User: The target is a DUF2007 domain-containing protein from Bacillales: MGCRCMWIKWVTIHESYGLPRIAQECRRYLEMKGIRVRLLSKQTKKAGHVYTLQVPLAQQEQAKVLLRDFKNTLK
The starting binder is a nanobody: QVQLQESGGGLVQAGGSLRLSCAASGTIDDIVYEGWYRQAPGKERELVAGIISGGSTDYADSVKSRFTISRDNAKNTVYLQMNSLKPEDTAVYYCAALVFIDIFRDYWGQGTQVTVSS

Predicted starting complex, target first:
Amino acid sequence: MGCRCMWIKWVTIHESYGLPRIAQECRRYLEMKGIRVRLLSKQTKKAGHVYTLQVPLAQQEQAKVLLRDFKNTLK
Amino acid sequence: QVQLQESGGGLVQAGGSLRLSCAASGTIDDIVYEGWYRQAPGKERELVAGIISGGSTDYADSVKSRFTISRDNAKNTVYLQMNSLKPEDTAVYYCAALVFIDIFRDYWGQGTQVTVSS
């Protein structure tokens, strides 16, 4: 068995068209709380970009709890 | 399932004003953010103004003091008041809503054209 730490499964926690300010603040919030976050961009047929924030599967449940905390800071 | 419908676009002379409307329907209770974005031909879509569910607003530097975002909760409608319009404001304007259930997800309207002539 090789090194399993090299094969992180990433799951999406946020998708946006463009580069929304809230998505950037969400990334910062999660990173400050110890969540590994990956930002991806992909061009769409609308001639713009979709930006996705991804976290490791192992942290998905922790990230979901933190996302609810983050949502409440916006109220 | 959120649907957004923009209205209020059109042709206006430089220095003029327009008010855009974005009516939201569907499962709107989970909206945490609504915003206006614009895309000029050959350019990337950019944030113009946004309002969070708690009422705080933010603006692109290029539109500060000229544009005002507001919300009418009774109508589930977000407005963009655009004053002192310039030819550089010419674009398709899109309404967007950020929703949180299990993950954050954006919903978008089809867009409304704003054309500012000199």
Where is the site?

Advisor: It spans a target strand running from Thr12 to Tyr17, the helices carrying Ile22 and Lys64 to Lys71, and nearby loops, including the chain's end at Lys75. Numbering is sequential along each chain, with no antibody scheme. All structures here are models, so every effect on binding is a prediction, not a measurement.

User: What does replacing binder Ile52 with Tyr, in CDR2, do?

Advisor: It is predicted to stabilize the complex greatly. The starting nanobody has no reliable placement, whereas now it docks with Tyr52 against target Leu74 and Lys75. The larger ring probably supplies an anchor by covering their nonpolar carbons. This becomes the working design.

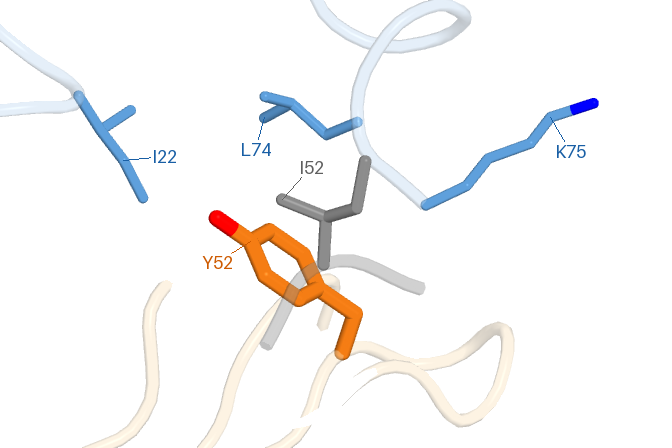
Ile52 to Tyr near target Ile22, Leu74 and Lys75, with the old side chain gray, the new one orange and target residues blue. These views use one predicted model apiece and draw its polar contacts as dashes; the text follows the consensus of the predictions, so the two can differ.

User: What about Asp102 to Val, in CDR3?

Advisor: Predicted affinity decreases. Both side chains rest against target Lys64, and binder Asp106 gains contact with target Tyr17, so the contacts offer no clear cause. Losing a negative charge beside lysine may contribute. Asp102 stays.

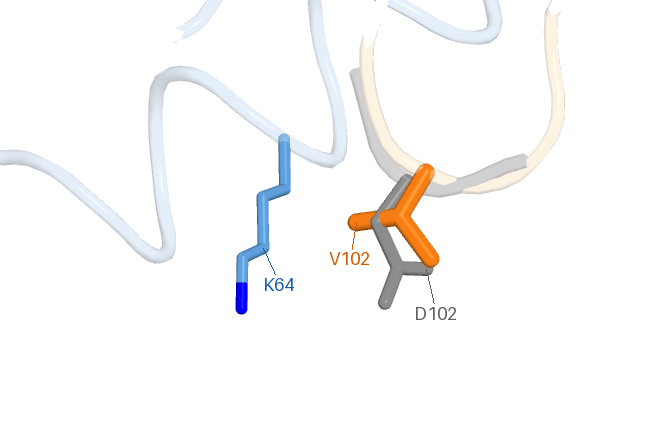
Asp102 to Val beside target Lys64.

User: And Tyr52 to Gly together with Leu98 to Tyr, in CDR3?

Advisor: The predicted effect is strongly negative. Tyr52 had covered target Leu74 and Lys75, and Leu98 target Leu19 and Ile22; now no dependable binding mode remains. Removing the ring at 52 is a plausible cause, but this step cannot separate the replacements. Neither is kept.

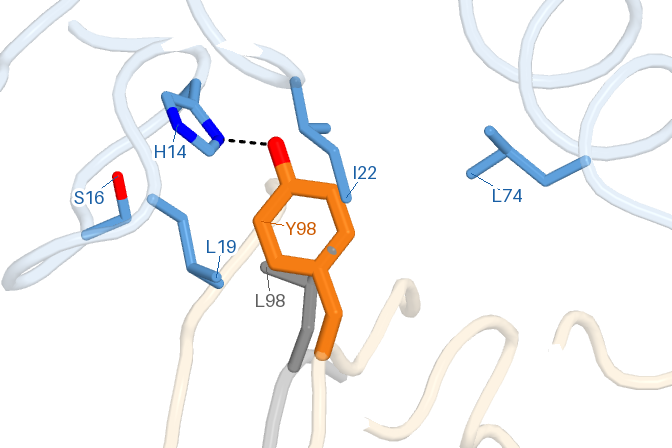
Leu98 to Tyr among target His14, Leu19 and Ile22.

User: How about Asp102 to Glu with Phe104 to Leu, both in CDR3?

Advisor: This pair is predicted to be highly deleterious, and the docking becomes uncertain. Asp102 had touched target Lys64, while Phe104 sat among target His14, Leu67, Phe70, Lys71 and Leu74, its backbone hydrogen-bonded to target Ile13 and Glu15. Leucine may fill that space poorly, though Glu102 could share the blame. Both are dropped.

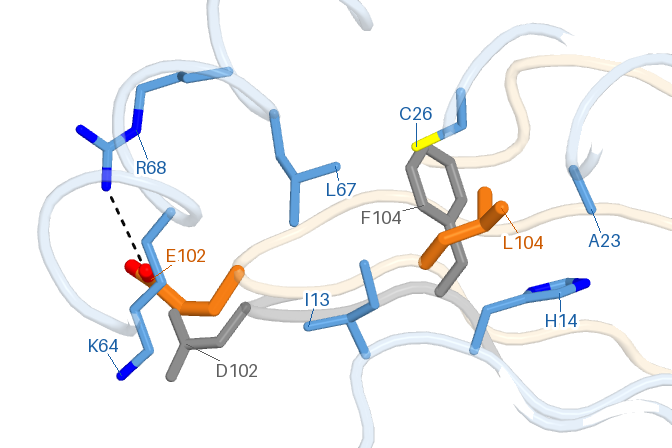
Phe104 to Leu and Asp102 to Glu near target His14, Lys64 and Leu67.

User: What happens with Ser56 to Tyr, in CDR2?

Advisor: It is predicted to be neutral. Serine's hydrogen bond to the backbone of target Lys75 gives way to ring packing on that residue, perhaps an even trade, and binder Arg45 leaves target Tyr17. The working design keeps Ser56.

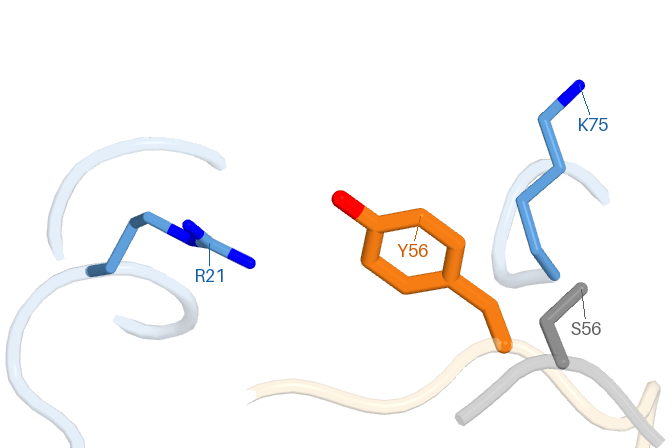
Ser56 to Tyr near target Arg21 and Lys75.

User: And Leu98 to Ser?

Advisor: That is predicted to destabilize the complex. Leucine lies against target Leu19 and Ile22, while serine only grazes Ile22. Despite new contacts elsewhere, a small polar group probably leaves this hydrophobic patch underfilled. Leu98 stays.

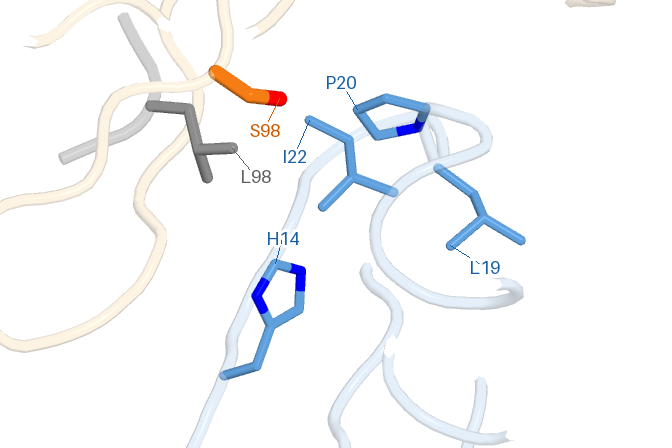
Leu98 to Ser near target Leu19 and Ile22.

User: What if Leu98 to Tyr is paired with Asp102 to Glu?

Advisor: Predicted affinity is essentially unchanged. Tyr98 gives up target Leu19 but keeps Ile22 and hydrogen-bonds to His14. Glu102 leaves target Lys64 and only brushes Leu67. The pair is not adopted, but its tolerance points to Gly52 and Leu104 as the likelier causes of the earlier lost docking.

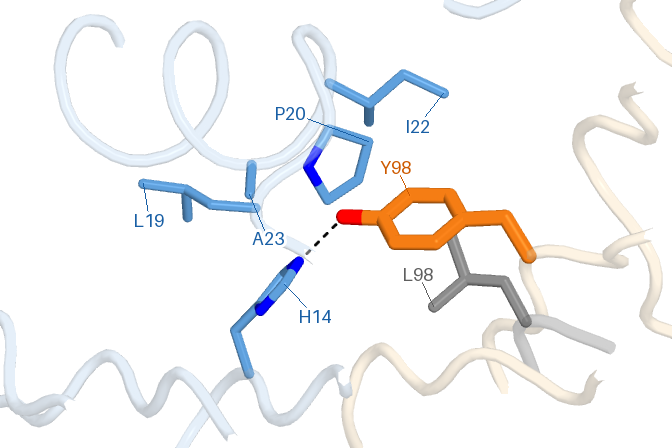
Leu98 to Tyr near target His14, Leu19 and Ile22.

User: Next, Asp102 to Gly with Asp106 to Phe, also in CDR3?

Advisor: Predicted affinity increases sharply. Asp106 had hydrogen-bonded to the backbone of target Glu15 and Tyr17; Phe106 instead lies against target Ser16 and Tyr17, a surface that plausibly suits a ring. Gly102 makes only faint contact with target Lys64 and Leu67. Elsewhere, binder Asp30 forms a salt bridge with target Lys71, Val32 reaches target Leu74, and Tyr37 bonds to the backbone of target Tyr17. The replacements share the credit, and both enter the working design.

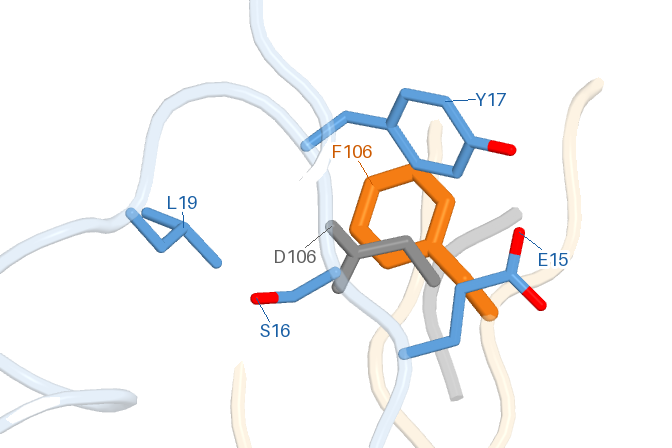
Asp106 to Phe near target Glu15, Ser16 and Tyr17.

User: What about Gly54 to Tyr, in CDR2, with Gly102 to Tyr?

Advisor: The predicted effect is negative. Where the glycines hardly met the target, Tyr54 now contacts its Leu74 and Tyr102 its Lys64. However, the binder's Asp30 salt bridge and its Val32 and Tyr33 packing disappear, suggesting that added bulk displaces CDR1. Both glycines stay.

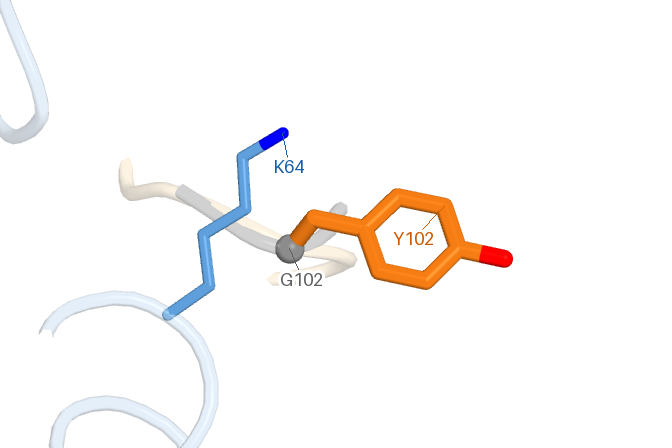
Gly102 to Tyr beside target Lys64.

User: And Ser56 to Gly with Gly102 to Pro?

Advisor: Together they are predicted to be neutral. Gly56 loses the serine side-chain bond to target Lys75 but retains the bond between backbones, and Pro102 settles against target Lys64. Glycine is apparently not essential at 102. The working design is unchanged.

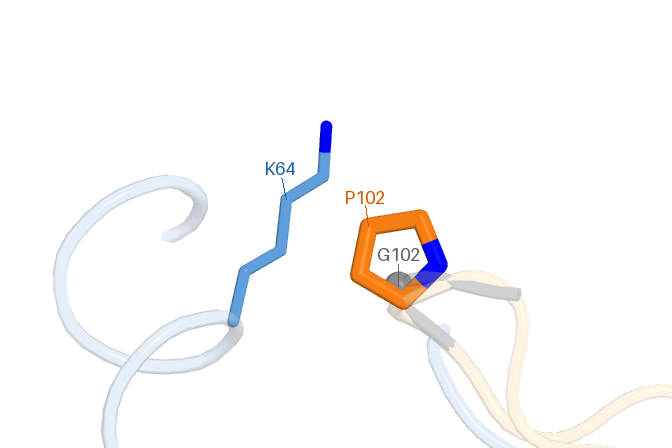
Gly102 to Pro beside target Lys64.

User: How do Ser56 to Ile and Phe106 to Asp fare?

Advisor: They are predicted to destabilize the complex severely. Ile56 keeps the backbone bond to target Lys75 and adds packing there. Asp106 hydrogen-bonds to the backbone of target Tyr17 but no longer stacks against that residue, and the binder's Asp30 salt bridge goes. Since position 56 has tolerated other replacements, losing the ring is the likelier cause. Neither is retained.

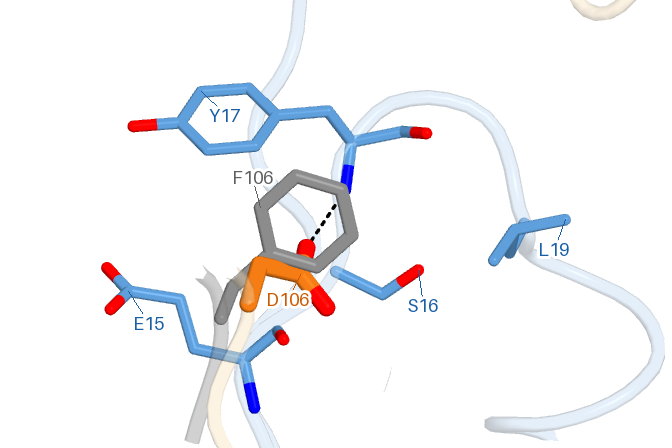
Phe106 to Asp near target Ser16 and Tyr17.

User: What about Gly54 to Ser with Ile103 to Val, in CDR3?

Advisor: Predicted affinity falls. Ser54 only skims target Leu74 and Lys75, while the shorter Val103 keeps target Ile13 but loses Lys64. Binder Tyr52 also slips off target Leu74, and Ser56 loses its backbone-to-backbone bond with target Lys75. Either replacement could be responsible, and both are discarded.

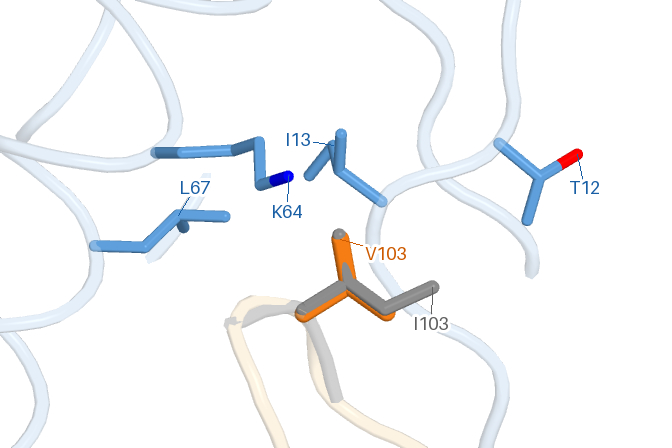
Ile103 to Val near target Ile13 and Lys64.

User: And Gly54 to Tyr with Gly102 to Asn?

Advisor: This is predicted to be deleterious. Tyr54 gains packing on target Leu74 and Lys75, and Asn102 on target Lys64, yet the same CDR1 contacts vanish as with the two tyrosines. That repetition implicates Tyr54 without isolating it. The glycines remain.

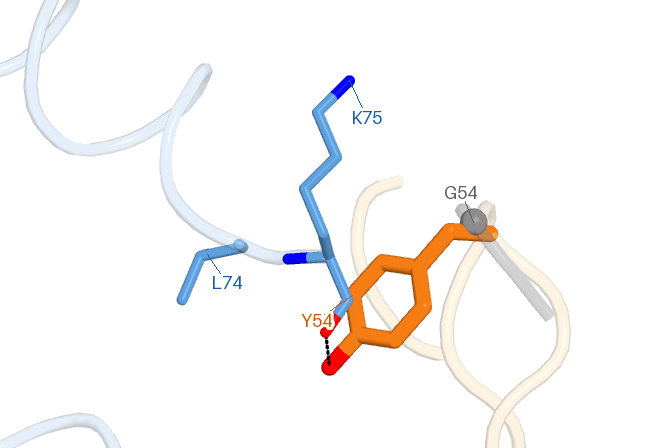
Gly54 to Tyr near target Leu74 and Lys75.

User: What does Phe100 to Tyr do, in CDR3?

Advisor: The predicted effect is negligible. Either ring lies against target Leu67, Arg68 and Lys71. The hydroxyl adds a hydrogen bond to the backbone of target Lys64, which may merely repay the cost of shedding water. Phe100 stays.

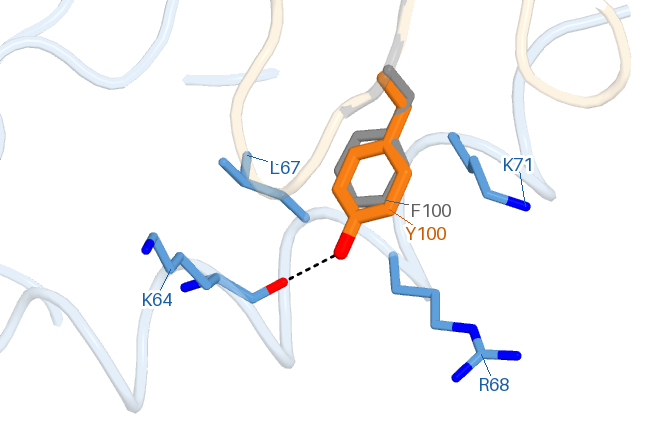
Phe100 to Tyr near target Lys64, Leu67, Arg68 and Lys71.

User: And Phe100 to Asn with Ile103 to Thr?

Advisor: Predicted affinity drops steeply, and the nanobody has no credible placement. Phe100 had covered target Leu67, Arg68 and Lys71, and Ile103 target Ile13 and Lys64. Smaller polar side chains probably cannot replace that nonpolar packing, though their separate effects are unknown. Neither is carried forward.

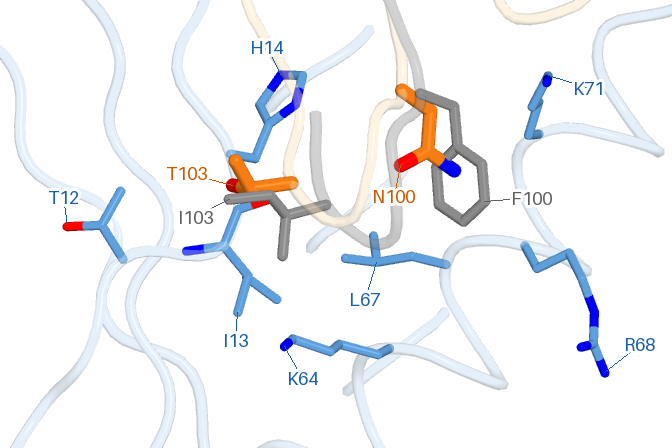
Phe100 to Asn and Ile103 to Thr near target Ile13, Lys64, Leu67 and Lys71.

User: What about Phe106 to Leu?

Advisor: It is predicted to be strongly deleterious. Leucine still touches target Ser16 and Tyr17 and adds Glu15, but the binder loses its Asp30 salt bridge, Tyr33's contact with target Leu19 and Tyr37's bond to target Tyr17. Hydrophobicity alone seems insufficient; the flat ring may help seat the whole nanobody. Phe106 stays.

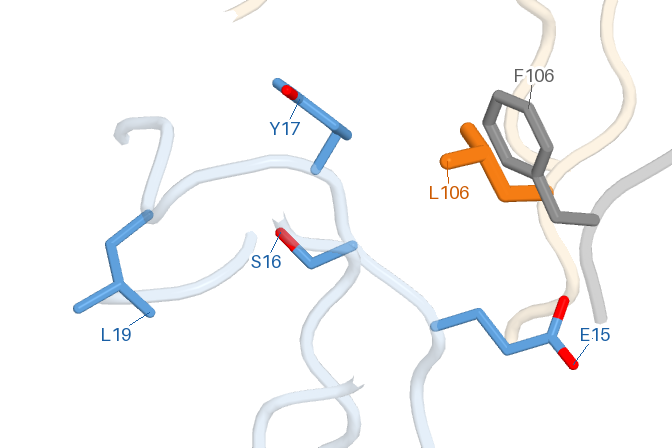
Phe106 to Leu near target Glu15, Ser16 and Tyr17.

User: And Asp58 to Phe, in CDR2, with Phe106 to Tyr?

Advisor: The predicted effect is large and negative. Asp58's salt bridge with target Arg21 is lost, and Phe58 finds no lasting partner. Tyr106 meets target Ser16 and Tyr17 as phenylalanine does, while binder Tyr33 and Tyr52 lose some packing. The missing charge pair is the more obvious suspect, but the hydroxyl is not cleared. Both are set aside.

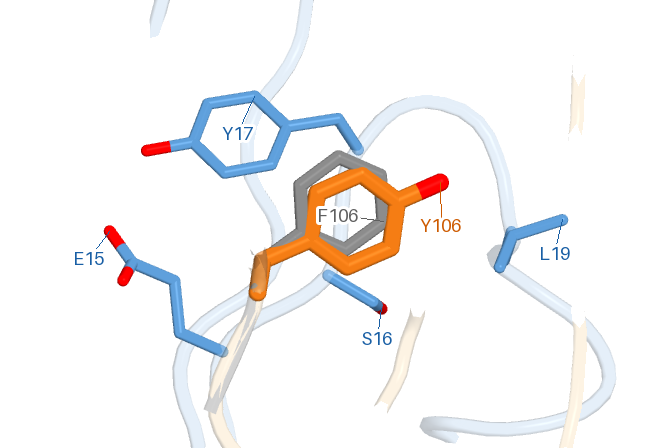
Phe106 to Tyr near target Ser16 and Tyr17.

User: What happens with Phe104 to Ile?

Advisor: It is predicted to destabilize the complex. Isoleucine preserves the backbone bonds to target Ile13 and Glu15 and the packing on His14, Leu67 and Phe70. It misses target Lys71, however, whose salt bridge with binder Asp30 also breaks. The ring's reach probably matters, so Phe104 stays.

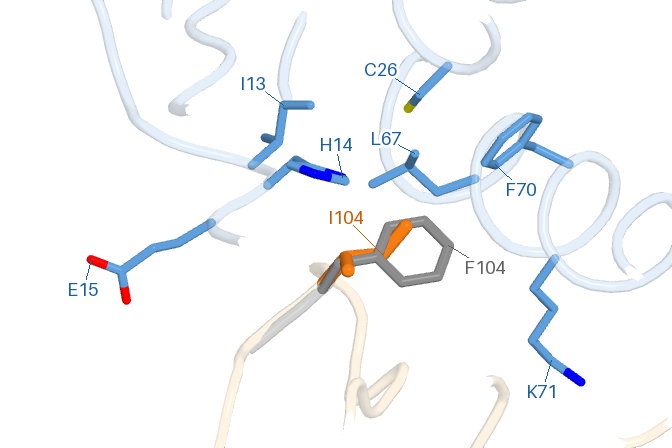
Phe104 to Ile among target His14, Leu67, Phe70 and Lys71.

User: Which design is best overall?

Advisor: The one carrying Ile52 to Tyr, Asp102 to Gly and Asp106 to Phe, with a confidently modeled interface and far higher predicted affinity than the start: QVQLQESGGGLVQAGGSLRLSCAASGTIDDIVYEGWYRQAPGKERELVAGIYSGGSTDYADSVKSRFTISRDNAKNTVYLQMNSLKPEDTAVYYCAALVFIGIFRFYWGQGTQVTVSS

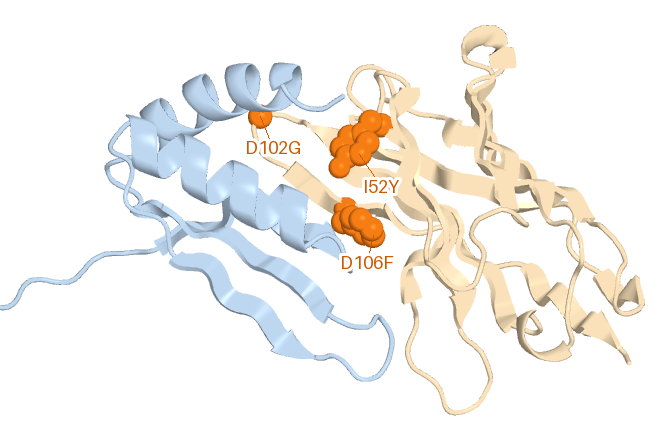
The whole final complex, with the target pale blue, the binder pale orange and side chains that differ from the start as orange spheres.

User: What does this target want from a binder?

Advisor: The predictions favor large, mostly aromatic side chains at key binder positions: Tyr52 on target Leu74 and Lys75, Phe106 on target Ser16 and Tyr17, and Phe104 between target His14 and the Leu67 to Lys71 helix, with its backbone paired to the target strand. Position 100 accepts Phe or Tyr, position 98 suits Leu and seems to tolerate Tyr, and 103 is best left as Ile.

Around that core, the models favor keeping binder Asp30 and Asp58 opposite target Lys71 and Arg21, along with hydrogen bonds from framework Tyr37, Gln39, Glu44 and Arg45. Position 56 appears permissive, while Gly at 54 and Gly or Pro at 102 look safest. The predictions argue against aliphatic substitutes for the rings at 104 and 106, small polar residues on the hydrophobic patches, and added bulk that gains a local contact while costing those of CDR1.